Client: The target is a 3-keto-disaccharide hydrolase domain-containing protein from Candidatus Rokubacteria bacterium.

Target sequence: MIVAPGGPWTDVDVSVRFKPISGREDASGGIVFRFADGRYYLVRANALEDNFRLYHYDRGRHELASARVAAPALGRWHTLRVVVVGDRIQGSLDGKLLLDHRDTRARAGRVGLWTKADSVTAFDDLSIRGVAGAG

Starting binder sequence: QEATFRLKGLRFFLFGEVSEPAAEELARQFSRAELERSFRRMVRVLRAVYRDDPAEYRRKKRQAERMHRLALRAADRLR

Predicted complex (target, then binder):
């Protein structure tokens, strides 16, 4: 995991291109958001699994939402996007909104990029935009 | 407000482990020039992220250097 400069953000629109290069245990890429004090949310895709998931990490991993989707192809570019406004978290893969979840523990925090285990992942075109409060 | 952060065209690689198979795949998918640019970008990102943790900066940079060397060697074999 790597945390980008800037922030903290309360409401944010984050996009990035990723390419899963290799991995046997894991071949994933993700967006971390509202990272503070070792706690964070994660939206991730995995080239080895037919799902797209939202997690919250707080001394352990907690799955908050999961969507069934064909695993993104190894060696190809894909797009991740997270829009978080207030307690609403929206996650998209390749332009398709797959996660639309509410979580009342919403906080401010930093944005980051994520991979796991033996994954090697290329990232490009990271964009982080503060969203003017939804009112 | 207008607070934005963009890394347009700033490709870099994130990995948990250094391995020759991973380096070979990088060399197949990216040109030598792309690999060199991505390595320089990764070092800049690591310096910014670990500004206040020089020991962790050095560990992460060494991992990136090892992967980069393996990828360049693999690229040379493909030419």
């Amino acid at each position: 995991m790597i945390v980008a400069p800037g922030g903290p953000w309360t409401d944010v629109d984050v996009s990035v291109r990723f390419k899963p290069i290799s991995g046997r245990e894991d071949a994933s890429g993700g967006i971390v958001f509202r990272f503070a004090d070792g706690r964070y949310y994660l939206v991730r895709a995995n080239a080895l699994e037919d799902n797209f998931r939202l997690y919250h990490y707080d001394r352990g991993r907690h799955e908050l939402a999961s969507a069934r989707v064909a695993a993104p192809a190894l060696g190809r570019w894909h797009t991740l996007r997270v829009v978080v406004v207030g307690d609403r978290i929206q996650g998209s893969l390749d332009g398709k909104l797959l996660l639309d979840h509410r979580d009342t523990r919403a906080r401010a925090g930093r944005v980051g990029l994520w991979t796991k285990a033996d994954s090697v992942t290329a990232f490009d075109d990271l964009s982080i935009r503060g969203v003017a409060g939804a009112g | 407000q207008e607070a934005t952060f963009r890394l347009k065209g700033l490709r870099f690689f994130l990995f948990g482990e250094v391995s020759e198979p991973a380096a070979e795949e990088l060399a197949r998918q990216f040109s030598r020039a792309e690999l060199e640019r991505s390595f320089r970008r990764m070092v800049r990102v690591l310096r910014a992220v670990y500004r206040d943790d020089p020991a962790e900066y050095r560990r992460k940079k060494r991992q990136a250097e090892r992967m980069h060397r393996l990828a360049l060697r693999a690229a040379d074999r493909l030419r």

Consultant: All structures and binding effects discussed here are inferred by computation, not observed in experiments.

Client: What does F12T do to the binder?

Consultant: It is predicted to bind worse. The binder's F12 sits in its second strand, pairing backbones with target F123 and packing against that residue and L113. With threonine, the binder cannot be placed reliably. Threonine suits strands but is probably too small and polar for this hydrophobic patch.

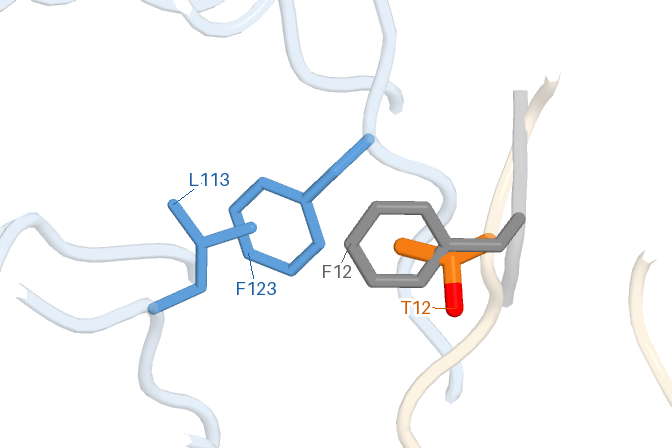
F12T beside target L113 and F123, with the old side chain gray, the new one orange and target residues blue. The close-ups each come from a single predicted structure, whose polar contacts are dashed; the discussion ignores those that don't recur across predictions.

Client: What about L14G/L26K/V45M?

Consultant: The predicted effect is negative. In the parent, L14 nestles among target I2, L113, W114, T115 and F123, while the helical L26 touches target I21 and V120, and V45 meets target I2. The variant has no dependable binding position. Glycine removes an anchoring side chain and lysine brings charge to a nonpolar contact, but their effects cannot be separated from methionine's.

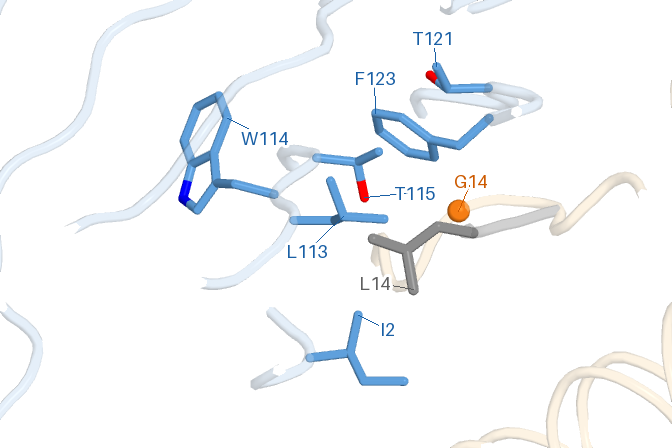
L14G with target I2, L113, W114, T115, T121 and F123.

Client: And L7Y/E25D/L46F?

Consultant: Predicted binding is about the same, so the parent stays. In the first strand, Y7 keeps leucine's backbone pairing and packing with target L126 and also reaches P5. D25 trades packing on target I21 for a hydrogen bond to S22, and F46 settles against target I2, which leucine only grazed. Binder G16 loses its backbone bond to target S119, perhaps offsetting the gains.

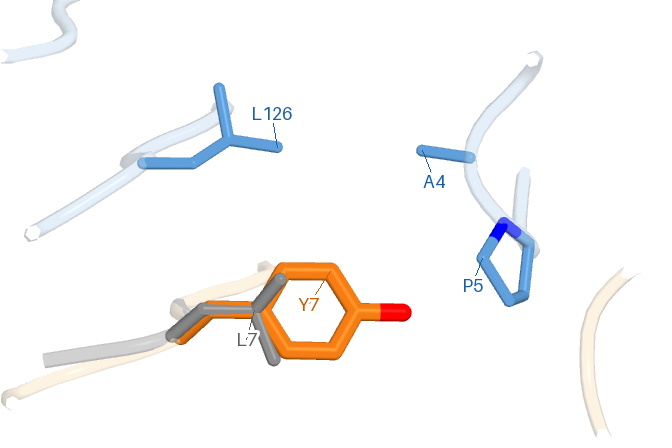
L7Y near target A4, P5 and L126.

Client: How does F15P fare?

Consultant: This variant is predicted to bind worse. F15, in the second strand, rests on target V120, and with proline the binding arrangement becomes uncertain. Proline lacks the aromatic ring and restricts the backbone, which this parent may accommodate poorly.

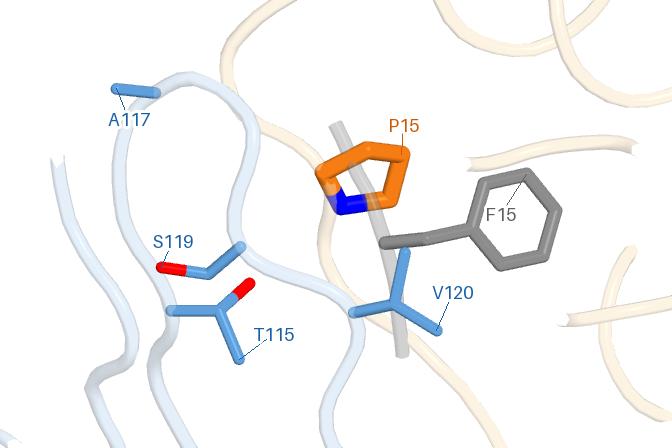
F15P alongside target T115, A117, S119 and V120.

Client: What happens with L10K/R11Y/L14F?

Consultant: The predicted effect is negative, and no trustworthy complex emerges. The parent's loop residues L10 and R11 hydrogen-bond through their backbones to target D124, and R11 adds a salt bridge to it and packs on target W77. Tyrosine cannot make that bridge, and phenylalanine may crowd the site around target L113 and W114 that L14 fills. No single change can be blamed.

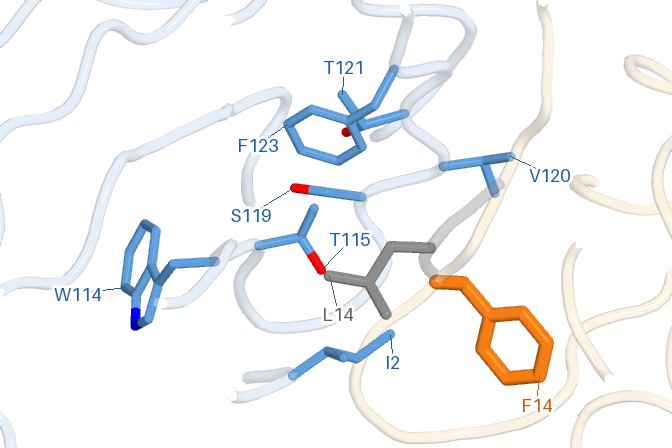
L14F among target I2, W114, T115, S119, V120, T121 and F123.

Client: What about R11F alone?

Consultant: It too is predicted to bind worse. Arginine's contacts with target W77 and D124 give way to an unresolved placement. A bulky ring may suit this loop poorly beside an aspartate, although the result does not establish that a positive charge is required.

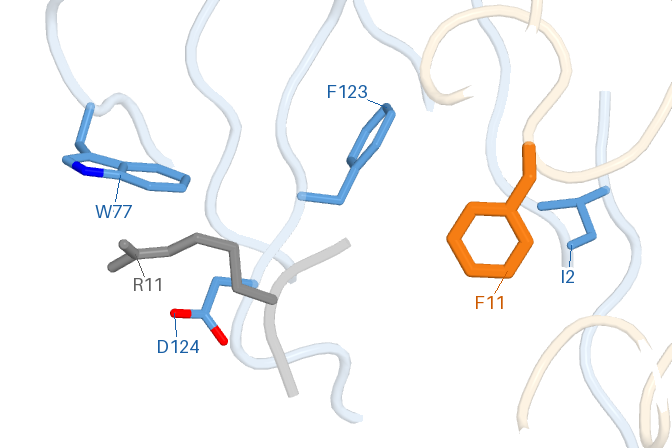
R11F laid onto the parent's pose, with target I2, W77, F123 and D124.

Client: And F15Y?

Consultant: The predicted effect is neutral, and the parent is kept. Tyrosine lies against target V120 as phenylalanine does, so there seems to be room for the hydroxyl but little use for it. Elsewhere, binder G9 and E17 gain backbone bonds to target D124 and A117, while binder A3 and V49 lose some packing.

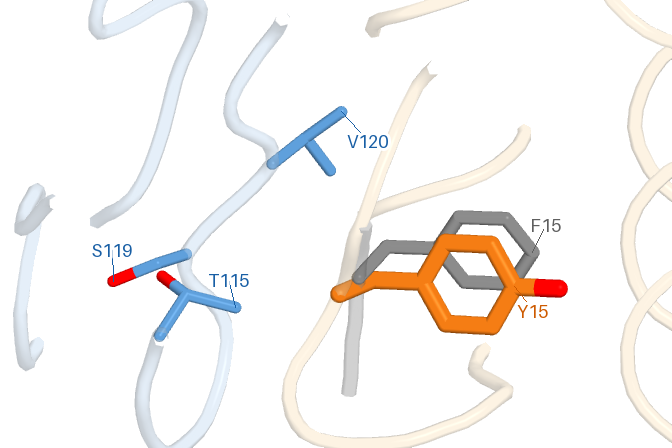
F15Y next to target T115, S119 and V120.

Client: What does T4E do?

Consultant: It is predicted to bind better and becomes the parent. Both threonine and glutamate at this first-strand position only brush target W9, I128 and R129. Binder E17 gains a backbone bond with target A117, and binder A3 slips off target W9. Attraction to the positive R129 is plausible, but no salt bridge appears, so the contacts leave the gain largely unexplained.

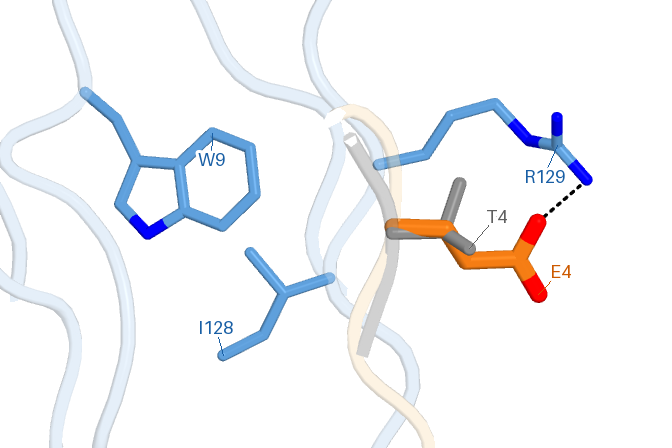
T4E near target W9, I128 and R129.

Client: How about F15L on that parent?

Consultant: Here the predicted effect is negative. Instead of resting on target V120, residue 15 pairs backbones with target T121 and packs on F123, contacts that belong to L14 in the parent. Binder R11 and F12 lose packing on target D124 and I2, respectively. This suggests the strand has slipped into a less favorable alignment.

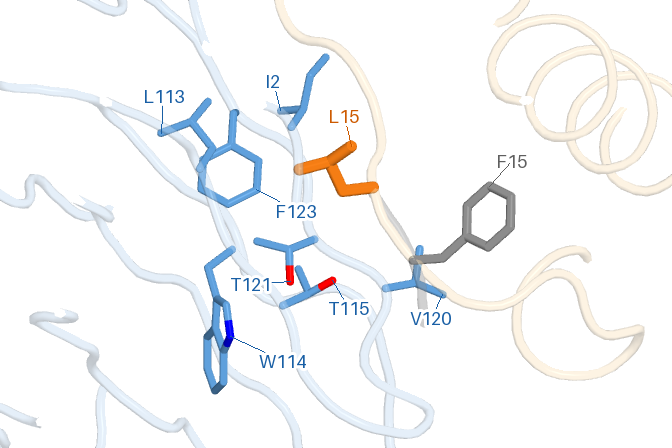
F15L with target I2, L113, W114, T115, V120, T121 and F123.

Client: What about E4D/L7S/L26K?

Consultant: The variant is predicted to bind far worse, with no credible docking position. The parent's E4 makes little contact, but L7 pairs with the backbone of target D125 and L126 and packs on L126, while binder L26 covers target I21 and V120. Making both leucines polar may be costly, though the shorter acid at position 4 could also contribute.

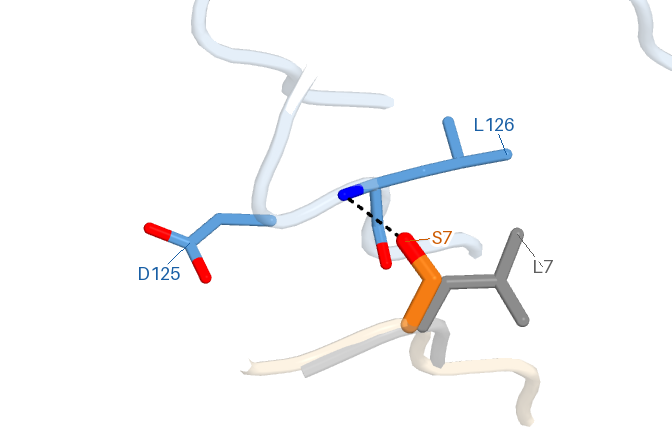
L7S beside target D125 and L126.

Client: And V49F?

Consultant: The predicted effect is strongly positive, and F49 is carried forward. Valine, in the second helix, hardly reaches target I2 and V3. Phenylalanine packs against both, along with target A4, P5 and L126. Binder Y50 also gains packing on target I2 and a hydrogen bond to the V3 backbone, although binder L7 stops packing on L126. The larger ring apparently fills a nonpolar gap beside the target's N-terminal segment.

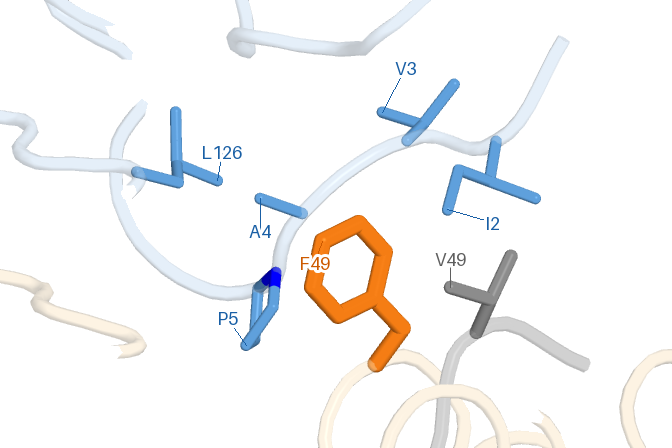
V49F with target I2, V3, A4, P5 and L126.

Client: What comes of A3N/K8N/R11P?

Consultant: This combination is predicted to bind better, so all three changes join the parent. N3 packs on target G130 and pairs with its backbone, where alanine had only a glancing contact. N8, like lysine, stays marginal near target D124 and D125. P11 keeps the packing on target W77 and D124, and arginine makes no salt bridge in this parent for proline to lose. Binder F13 and K60 also reach target I21 and I2, respectively. Proline may steady the loop, but the credit cannot be divided.

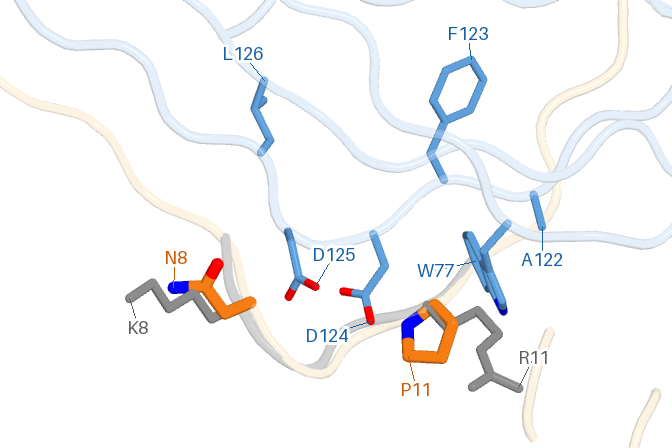
R11P and K8N near target W77, A122, F123, D124, D125 and L126.

Client: How does R6M compare?

Consultant: Predicted binding is essentially unchanged, and R6 stays. Methionine keeps the first strand's packing on target S127 but loses arginine's hydrogen bond to it, while binder G9 gains a backbone bond to target D125. A long side chain seems sufficient here, with or without charge.

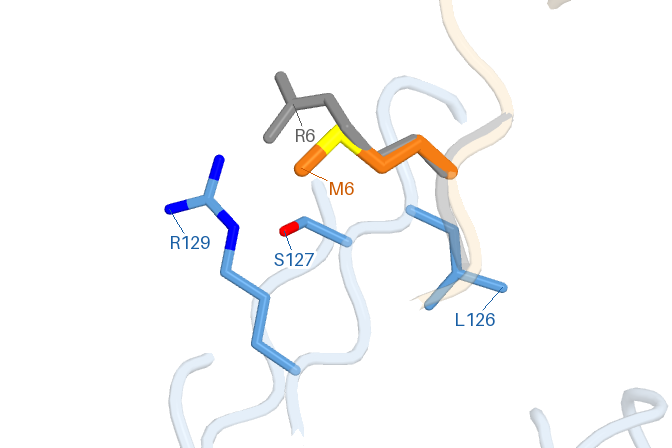
R6M alongside target L126, S127 and R129.

Client: What about F15P/E25D together?

Consultant: The predicted effect is positive, and both are adopted. In this parent F15 only skims target T115, S119 and V120, as does proline, so little packing is sacrificed. In the first helix, D25 keeps glutamate's contact with target S22 and adds a salt bridge to R24. Binder E24 and the P21 backbone also engage that arginine, and binder L14 gains a backbone bond to target T115.

Each change appeared earlier without a predicted benefit, so the surrounding sequence seems to matter. Neither is isolated here.

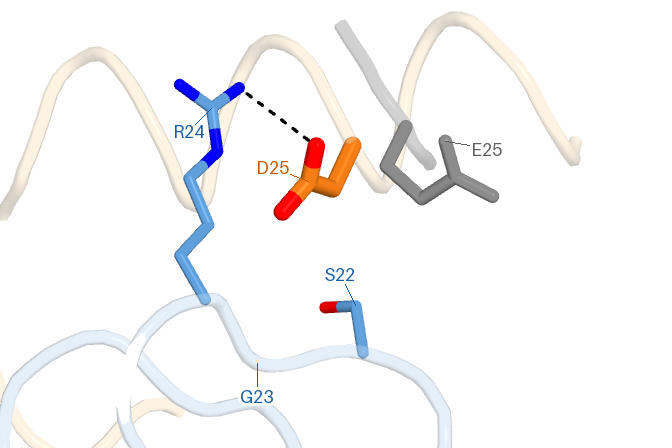
E25D near target S22, G23 and R24.

Client: And F5D?

Consultant: It is predicted to bind far worse. F5 anchors the first strand, packing on target A4, P5, L126 and I128 and pairing with the I128 backbone. Aspartate holds no lasting contact, probably because a small charged group is ill suited to this greasy surface. Binder N3 and L10 lose their bonds to target G130 and D124, and a new salt bridge from binder R41 to target D124 does not compensate.

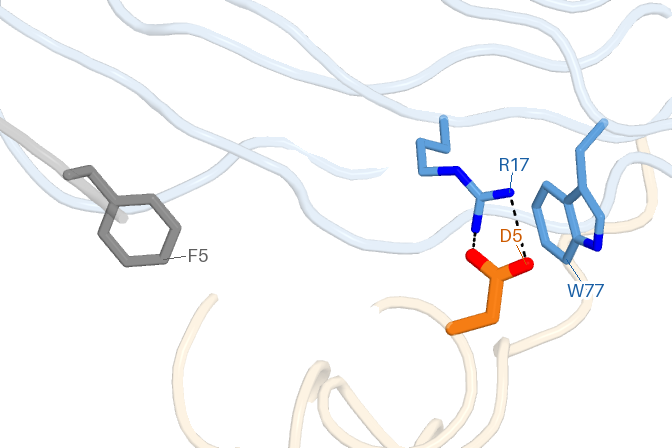
F5D with the old binder laid onto the new pose, showing target R17 and W77.

Client: What does E4D/L7A/G16K do?

Consultant: Its predicted effect is strongly negative. D4 now packs on target R129, and A7 preserves the backbone pairing with target D125 and L126. K16 leans on target K116 and A117 but loses glycine's backbone bond to S119. Binder N3 also leaves target G130, and binder F5 loses target A4. Lysine may strain a loop that suits glycine while bringing like charges together, but either of the other changes could share the blame.

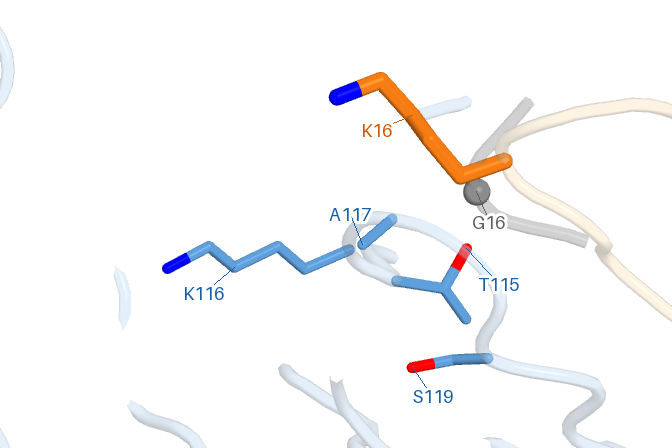
G16K with target T115, K116, A117 and S119.

Client: How about D76E?

Consultant: No real difference in binding is predicted, so the parent stands. Neither acid at this third-helix position stays in contact with the target, and the charge is conserved. Binder N3 loses its packing on target G130, at no apparent cost.

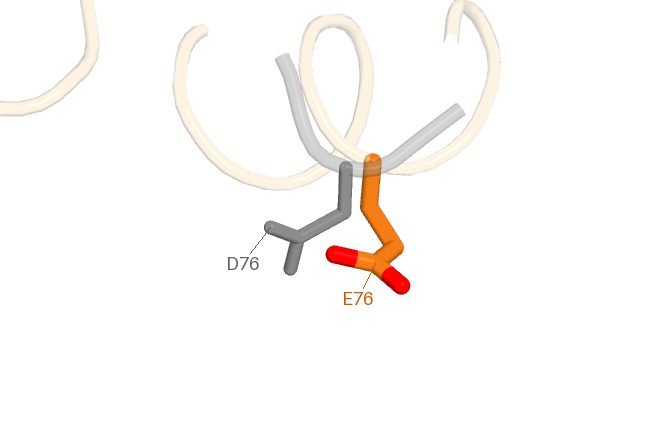
D76E, with no target residue close enough to be drawn.

Client: And R6Y/L10N/F49M?

Consultant: That variant is predicted to bind worse. Y6 still packs on target S127 and removes a positive charge near R129, and N10 keeps the backbone bond to target D124. M49 touches target I2, V3 and A4 but misses P5 and L126, which phenylalanine reaches. Binder L14 and P21 also lose contacts. The reduced coverage at position 49 is a plausible cause, though not an isolated one.

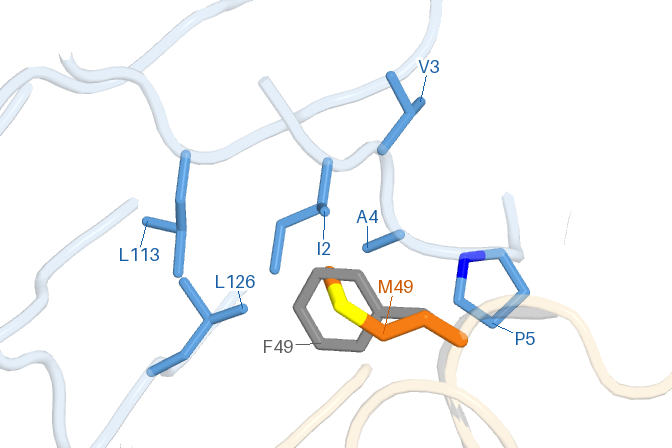
F49M among target I2, V3, A4, P5, L113 and L126.

Client: Which design comes out best overall?

Consultant: The one carrying A3N/T4E/K8N/R11P/F15P/E25D/V49F. It is predicted to bind far better than the start, with a confidently modelled interface.

Final binder sequence: QENEFRLNGLPFFLPGEVSEPAAEDLARQFSRAELERSFRRMVRVLRAFYRDDPAEYRRKKRQAERMHRLALRAADRLR

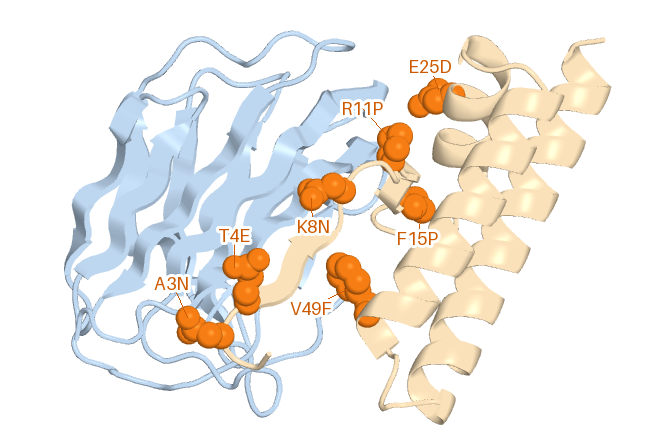
The final complex, with the target pale blue, the binder pale orange and side chains that differ from the start as orange spheres.

Client: So what does this target want from a binder?

Consultant: The predictions favor backbone pairing along target A117 to G130, through binder N3, F5, L7, F12, L14, G16 and E17, supported by large hydrophobic side chains. F5 covers target P5, L126 and I128, while F12 and L14 meet target I2, L113 and F123. An aromatic ring at binder position 49, against target I2 to P5 and L126, gives the clearest predicted gain from one change.

Around that core, they favor glutamate at binder position 4 and, on evidence from combined changes, acids at 24 and 25 facing target R24, leucine at 26 and glycine at 16. Position 6 tolerates methionine, while proline at 11 and 15 succeeds only in combinations.

They argue against aspartate at binder position 5, threonine at 12, an aromatic ring at 11 and leucine at 15, where the strand may slip. Replacing L14, shrinking L7, shortening E4 or putting lysine at 16 or 26 also looks risky, although those changes appear only alongside others.